# Fitting a nanobody to an RNA-binding S4 domain

How does a binder cover exposed greasy side chains while satisfying the polar groups beside them? That is the problem on this RNA-binding S4 domain-containing protein from a Rikenellaceae bacterium, where methionine and leucine lie among asparagines and glutamates. All structures and binding effects here are computed estimates, awaiting experimental confirmation.

Target: MNRPELQGLGLPERCTLPTESSDKEDDCVRVLRDELGGMAERKLLYTKLVNVLGITDSYARTKVARSISKGVILCNDNSIVTLP

Starting nanobody: QVQLQESGGGTVQPGGSLKLSCSAAPELMRRLNYMGWFRQAPGQEREFVAGINLRDDRTYYADSVKGRFTISRDNAMNAVYLQMNSVKAEDTAVYYCAAIRIVTSSGRRSIEDYWGQGTQVTVSS

Predicted starting complex, target first:
């Protein structure tokens, strides 16, 4: 079905773009801050990502690895994560 | 050397209250970014309980303890406290104080983590 009629019938013009915070705020940063107080064992961050975001454990591990690689969270040799 | 000292654990009846303390030397306390409490029951993974950002005093709580537990700091005593009210059997665990210092050297950041030895809390009906 072509959707031009739906566009004309009530496409929400206020369907705003995600804010910069939505596009820029990393899921791991948000969950680590809001659910874990800014520090945690890395495995606990996996568990919280799974529970909060409804994702698989494998995907949570990938997200955390990417966030560490980007430098938006820090991880040490004891597998403790925190916010910069 | 033990750099975080926990105290206040013990046995408490359901519905009762208990206050845990975690202290550090003043020179360490001034450098910490985060402090918090984690707990571990037998056969369970360690879980977050409560935390405080020591730079802005924002506090955070696990859903399971919200409204019952309060984390606070006392700068004069170089201590962080966990006030446990309305305790339940599922609060039975070893409680660990933990802290993070973020160290910047040559533009690079690293993390020093500190843990207490744990203090047992037992909620006995």

Numbering runs sequentially along each chain, without an antibody scheme. Each mutant is compared with the parent, the best design so far.

## CDR3 and the target's central methionine

Could changing the binder's Arg109 to Pro cost it some grip? Yes, the predicted grip loosens greatly. In the parent, this CDR3 arginine rests against the target's Leu74 and Pro84. The mutant has no reliable pose, so whether lost reach or a stiffer backbone matters in this setting is unclear.

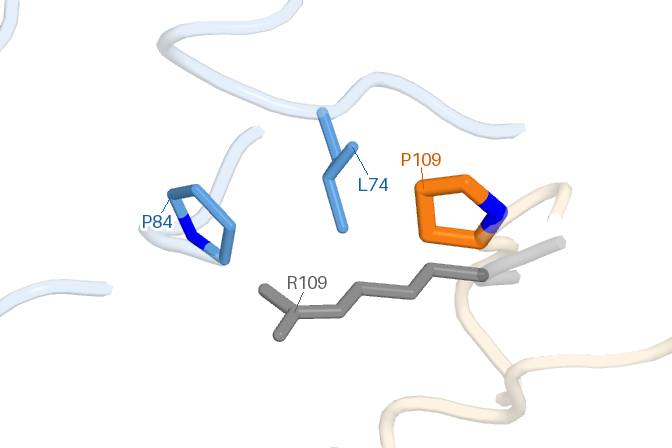
Arg109 to Pro beside the target's Leu74 and Pro84, with the old side chain gray, the new one orange and target residues blue. Throughout, dashed lines are the polar contacts of just the one model drawn; some don't hold up in repeat predictions, and the text doesn't count them.

With Ala98 to Val and Ala99 to Trp in CDR3, is binding tightened or loosened? Much loosened, by the look of the prediction. Ala98 sits against the target's Met39, which Ala99 only grazes. No convincing complex emerges, perhaps because one or both larger side chains lack room.

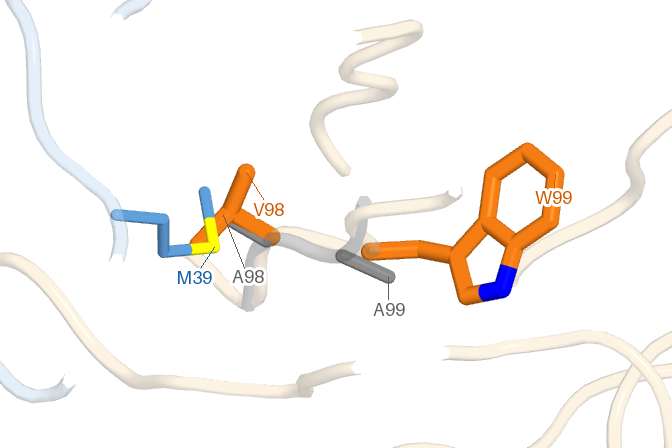
Ala98 to Val and Ala99 to Trp near the target's Met39, overlaid on the parent's pose.

Do Tyr34 to Ser, Ala98 to Trp and Ile100 to Leu make a better binder? No, a far worse one is predicted. All three original residues meet the target's Met39, with CDR1's Tyr34 also covering its Gly38 and Ile100 its Thr82. Reshaping this cluster leaves the binding mode uncertain, and no single replacement can be blamed.

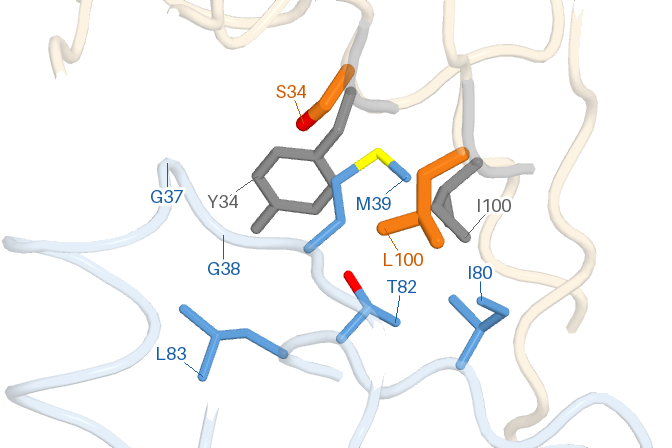
Tyr34 to Ser and Ile100 to Leu around the target's Gly38, Met39 and Thr82, overlaid on the parent's pose.

## The target's strands and the binder's CDR2

Would a mutant with Arg109 to Leu and Ser110 to Asp bind better or worse than the parent? Better, the model predicts. Leu109 keeps contact with the target's Leu74 but not its Pro84, while Asp110 brushes the target's Asn76, where serine had no steady partner. Leucine may suit this greasy spot, though the credit cannot be divided. Both replacements are carried forward.

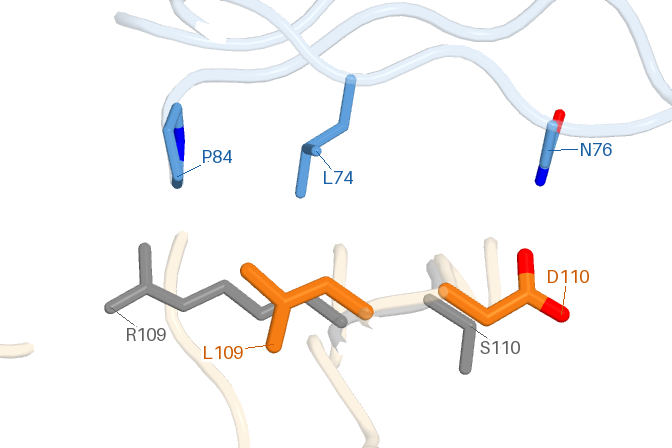
Arg109 to Leu and Ser110 to Asp near the target's Leu74, Asn76 and Pro84.

Does Leu109 to Ala strengthen or weaken the complex? It weakens the modelled complex greatly. Alanine still touches the target's Leu74, so the contacts alone do not explain this. A lone methyl group may bury too little of that leucine.

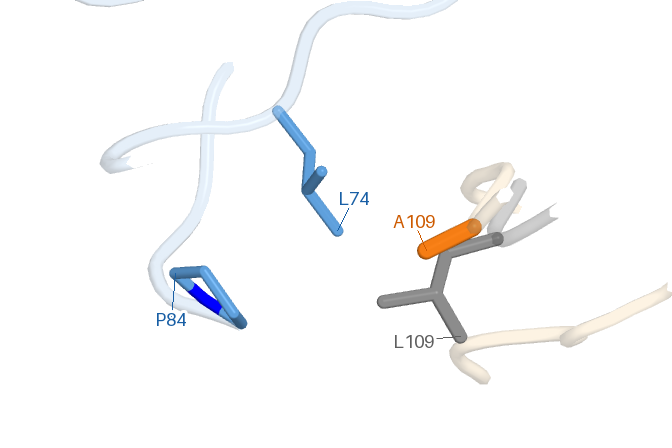
Leu109 to Ala beside the target's Leu74 and Pro84.

Could Tyr60 to Arg with Ala98 to Val cost the binder some grip? Yes, much of its expected grip goes. CDR2's Tyr60 lies across the target's Arg33, Asp34 and Gly37, and the mutant finds no dependable placement. Arginine might be repelled by Arg33, or valine might crowd the target's Met39.

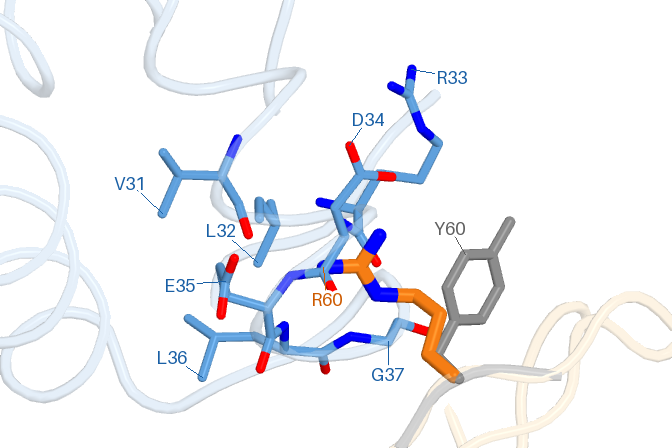
Tyr60 to Arg near the target's Arg33, Asp34 and Gly37, overlaid on the parent's pose.

With Ile111 to Val in CDR3, is binding tightened or loosened? Tightened, according to the prediction. Valine gives up the target's Cys75 but keeps its Leu74, Asn76 and Thr82, including a backbone hydrogen bond to Asn76. The binder's Tyr34 also now reaches the target's Leu83, suggesting that one carbon fewer lets the surfaces settle together. This mutant becomes the parent.

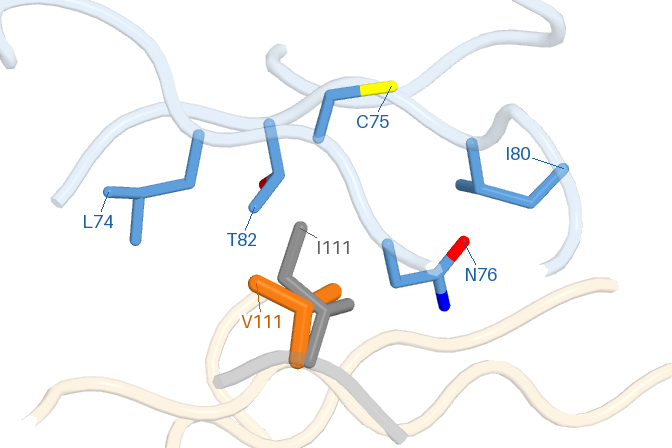
Ile111 to Val among the target's Leu74, Cys75, Asn76 and Thr82.

## The target's asparagines and the binder's CDR1

Do Tyr34 to Phe, Ile100 to Val and Asp113 to Tyr improve the binder? No, it is predicted to be much worse. The first two trim side chains beside the target's Met39. The third removes a CDR3 carboxylate that hydrogen-bonds to the target's Asn76 and Asn78. That loss is a plausible culprit, but it is not isolated, and the new pose is unresolved.

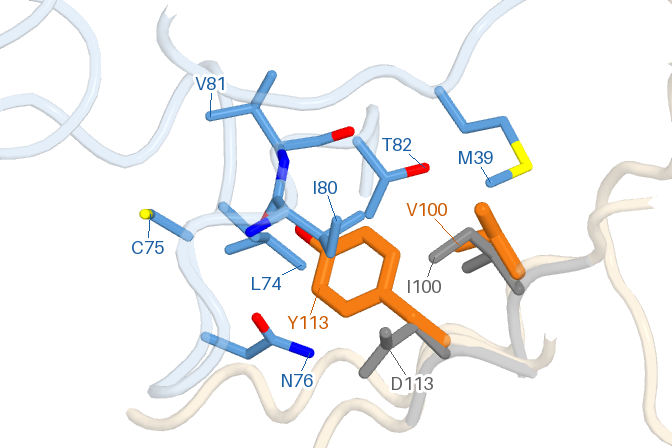
Asp113 to Tyr and Ile100 to Val near the target's Met39, Asn76, Ile80 and Thr82, overlaid on the parent's pose.

Would Asp113 to Glu alone bind better or worse than the parent? Far worse in the model, with no trustworthy pose. Aspartate bonds to both target asparagines while nestling against the target's Ile80. Glutamate has the same charge but is one methylene longer, so precise reach appears to matter.

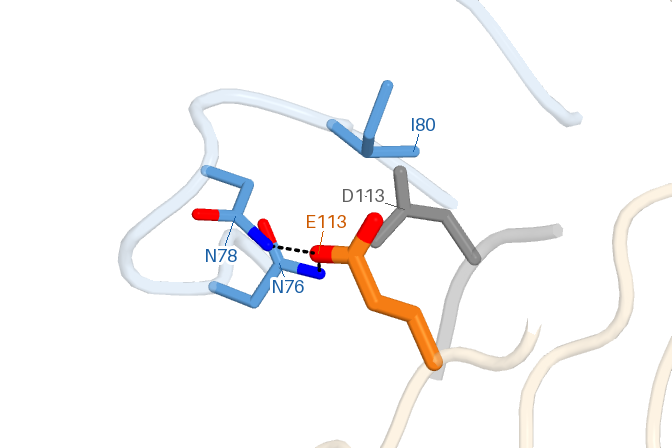
Asp113 to Glu beside the target's Asn76, Asn78 and Ile80.

Do Tyr34 to Leu, Tyr60 to Ser and Ala98 to Asn strengthen or weaken the complex? They weaken it sharply in the prediction. Rings covering the target's Gly38 and Gly37 disappear, and a polar amide replaces the methyl beside its Met39. Any of these could spoil the packing, but no clear pose shows which.

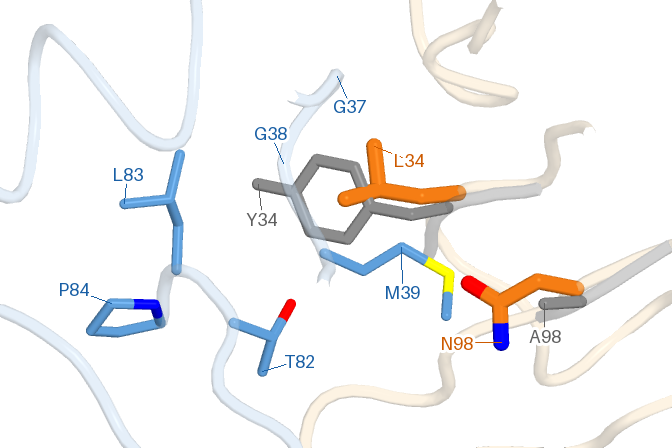
Tyr34 to Leu and Ala98 to Asn around the target's Gly38, Met39 and Leu83, overlaid on the parent's pose.

Could Tyr34 to Leu with Leu109 to Asp cost some grip? Yes, the computed loss is large. Leu34 keeps the target's Gly38 and Met39 but misses its Leu83. Asp109 scarcely meets the target's Leu74, probably a poor partner for a carboxylate. Elsewhere, the binder's Phe38 and Ile102 lose the target's Leu44 and Thr82, respectively.

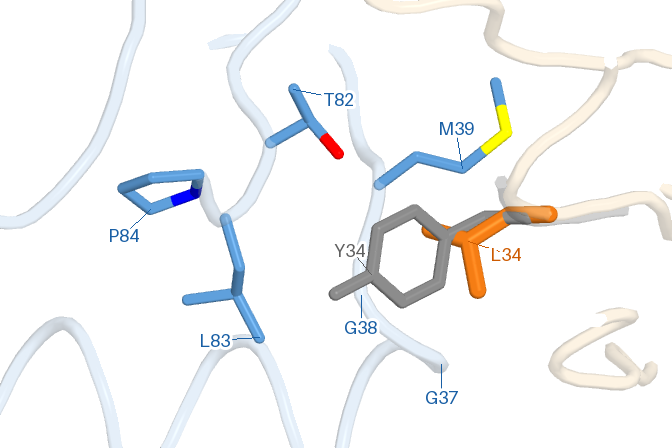
Tyr34 to Leu near the target's Gly38, Met39 and Leu83.

With Tyr34 to Gln, Val111 to Tyr and Asp113 to Ser, is binding tightened or loosened? Greatly loosened, the calculation suggests, and the placement is uncertain. Glutamine removes the ring beside the target's Met39, tyrosine may overfill valine's niche, and serine may be too short to bridge the target's asparagines.

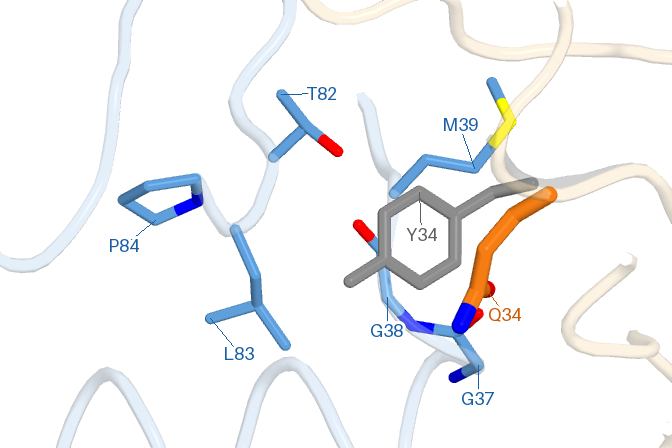
Tyr34 to Gln near the target's Gly38, Met39 and Leu83, overlaid on the parent's pose.

## Across the binder's loops

Do Tyr34 to Lys, Ile100 to Val and Leu109 to Pro make a better binder? Yes, they are predicted to. Lys34 still lies along the target's Gly38 and Met39, and now hydrogen-bonds to the backbone of its Leu83. Val100 keeps the target's Met39 but releases Thr82, while Pro109 holds its Leu74. The binder's Trp115 picks up the target's Glu41, and Ala98 leaves Met39.

Lysine's carbon chain and polar tip may suit this mixed surface, though no replacement is isolated. Proline at 109 fared badly in the starting design, so its effect seems to depend on the surrounding sequence. All three are carried forward.

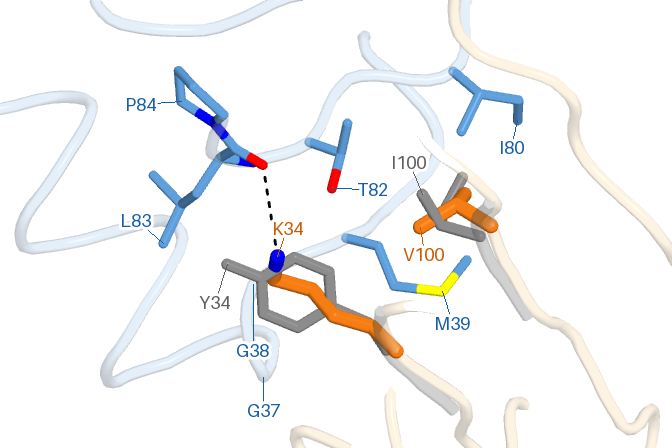
Tyr34 to Lys and Ile100 to Val around the target's Gly38, Met39, Thr82 and Leu83.

Would a mutant with Tyr60 to Phe and Val111 to Thr bind better or worse? Far worse than the parent, by prediction. Phe60 trades the target's Arg33 and Gly37 for Met39. Thr111 adds a hydrogen bond to the backbone of the target's Asn76 but stops packing against Asn76 and Thr82.

The binder's Lys34, Val100 and Asp113 gain contacts too, yet its framework residues Phe38 and Phe48 slip off the target's Leu44, Glu35 and Leu36. Extra hydrogen bonds apparently cannot repay the lost packing.

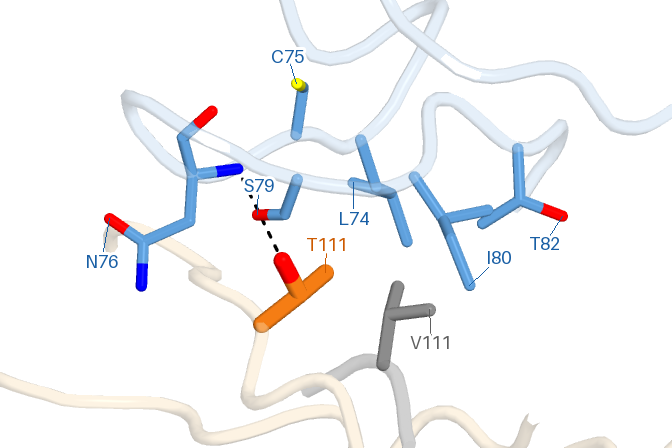
Val111 to Thr among the target's Leu74, Asn76 and Thr82.

Does Ile102 to Phe strengthen or weaken the complex? It severely weakens predicted binding. This CDR3 isoleucine fits among the target's Leu74, Thr82 and Pro84. The mutant has no credible pose, suggesting that a broad ring is the wrong shape, greasy though it is.

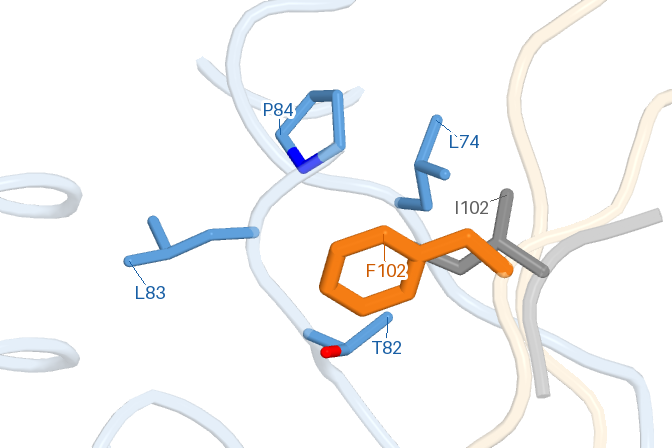
Ile102 to Phe near the target's Leu74, Thr82 and Pro84, overlaid on the parent's pose.

Could Ala99 to Met, Val100 to Phe and Asp113 to Glu cost some grip? Yes, a great deal in the model, which cannot place the binder reliably. The first two add bulk beside the target's Met39, but Glu113 was already damaging alone and may suffice to explain the result.

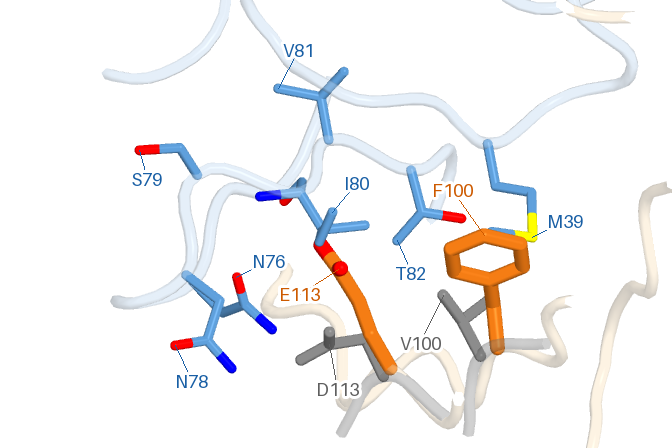
Asp113 to Glu and Val100 to Phe near the target's Met39, Asn76 and Asn78, overlaid on the parent's pose.

## What this target wants

The best design carries Lys34, Val100, Pro109, Asp110 and Val111. It has a confidently modelled interface and is predicted to bind far better than the start.

Final nanobody: QVQLQESGGGTVQPGGSLKLSCSAAPELMRRLNKMGWFRQAPGQEREFVAGINLRDDRTYYADSVKGRFTISRDNAMNAVYLQMNSVKAEDTAVYYCAAVRIVTSSGRPDVEDYWGQGTQVTVSS

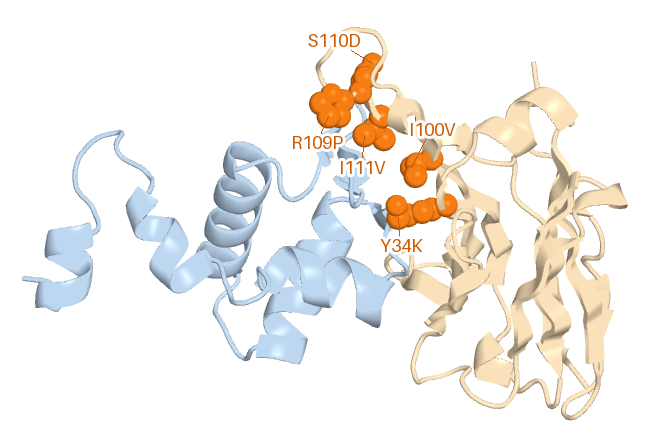
The final complex, with the target pale blue, the binder pale orange and side chains that differ from the start as orange spheres.

The predictions favor compact nonpolar side chains over the target's Leu74 and Thr82, with isoleucine at binder position 102 and valine at 111. Position 109 accepts leucine or, in the final setting, proline. At the polar edge, they favor Asp113 bridging the target's Asn76 and Asn78.

Around the target's Met39, the favored combination is Lys34 and Val100 with alanines at 98 and 99. The binder's Tyr60 and framework Phe38, Phe48 and Trp115 supply aromatic packing, while Arg46 forms a salt bridge with the target's Glu41, although these framework positions go untested.

The predictions argue against phenylalanine at 102, alanine at 109 and even a slightly longer acid at 113. Less certainly, since the replacements come in groups, they discourage bulk at 98 and 99, aspartate at 109 and giving up Tyr60.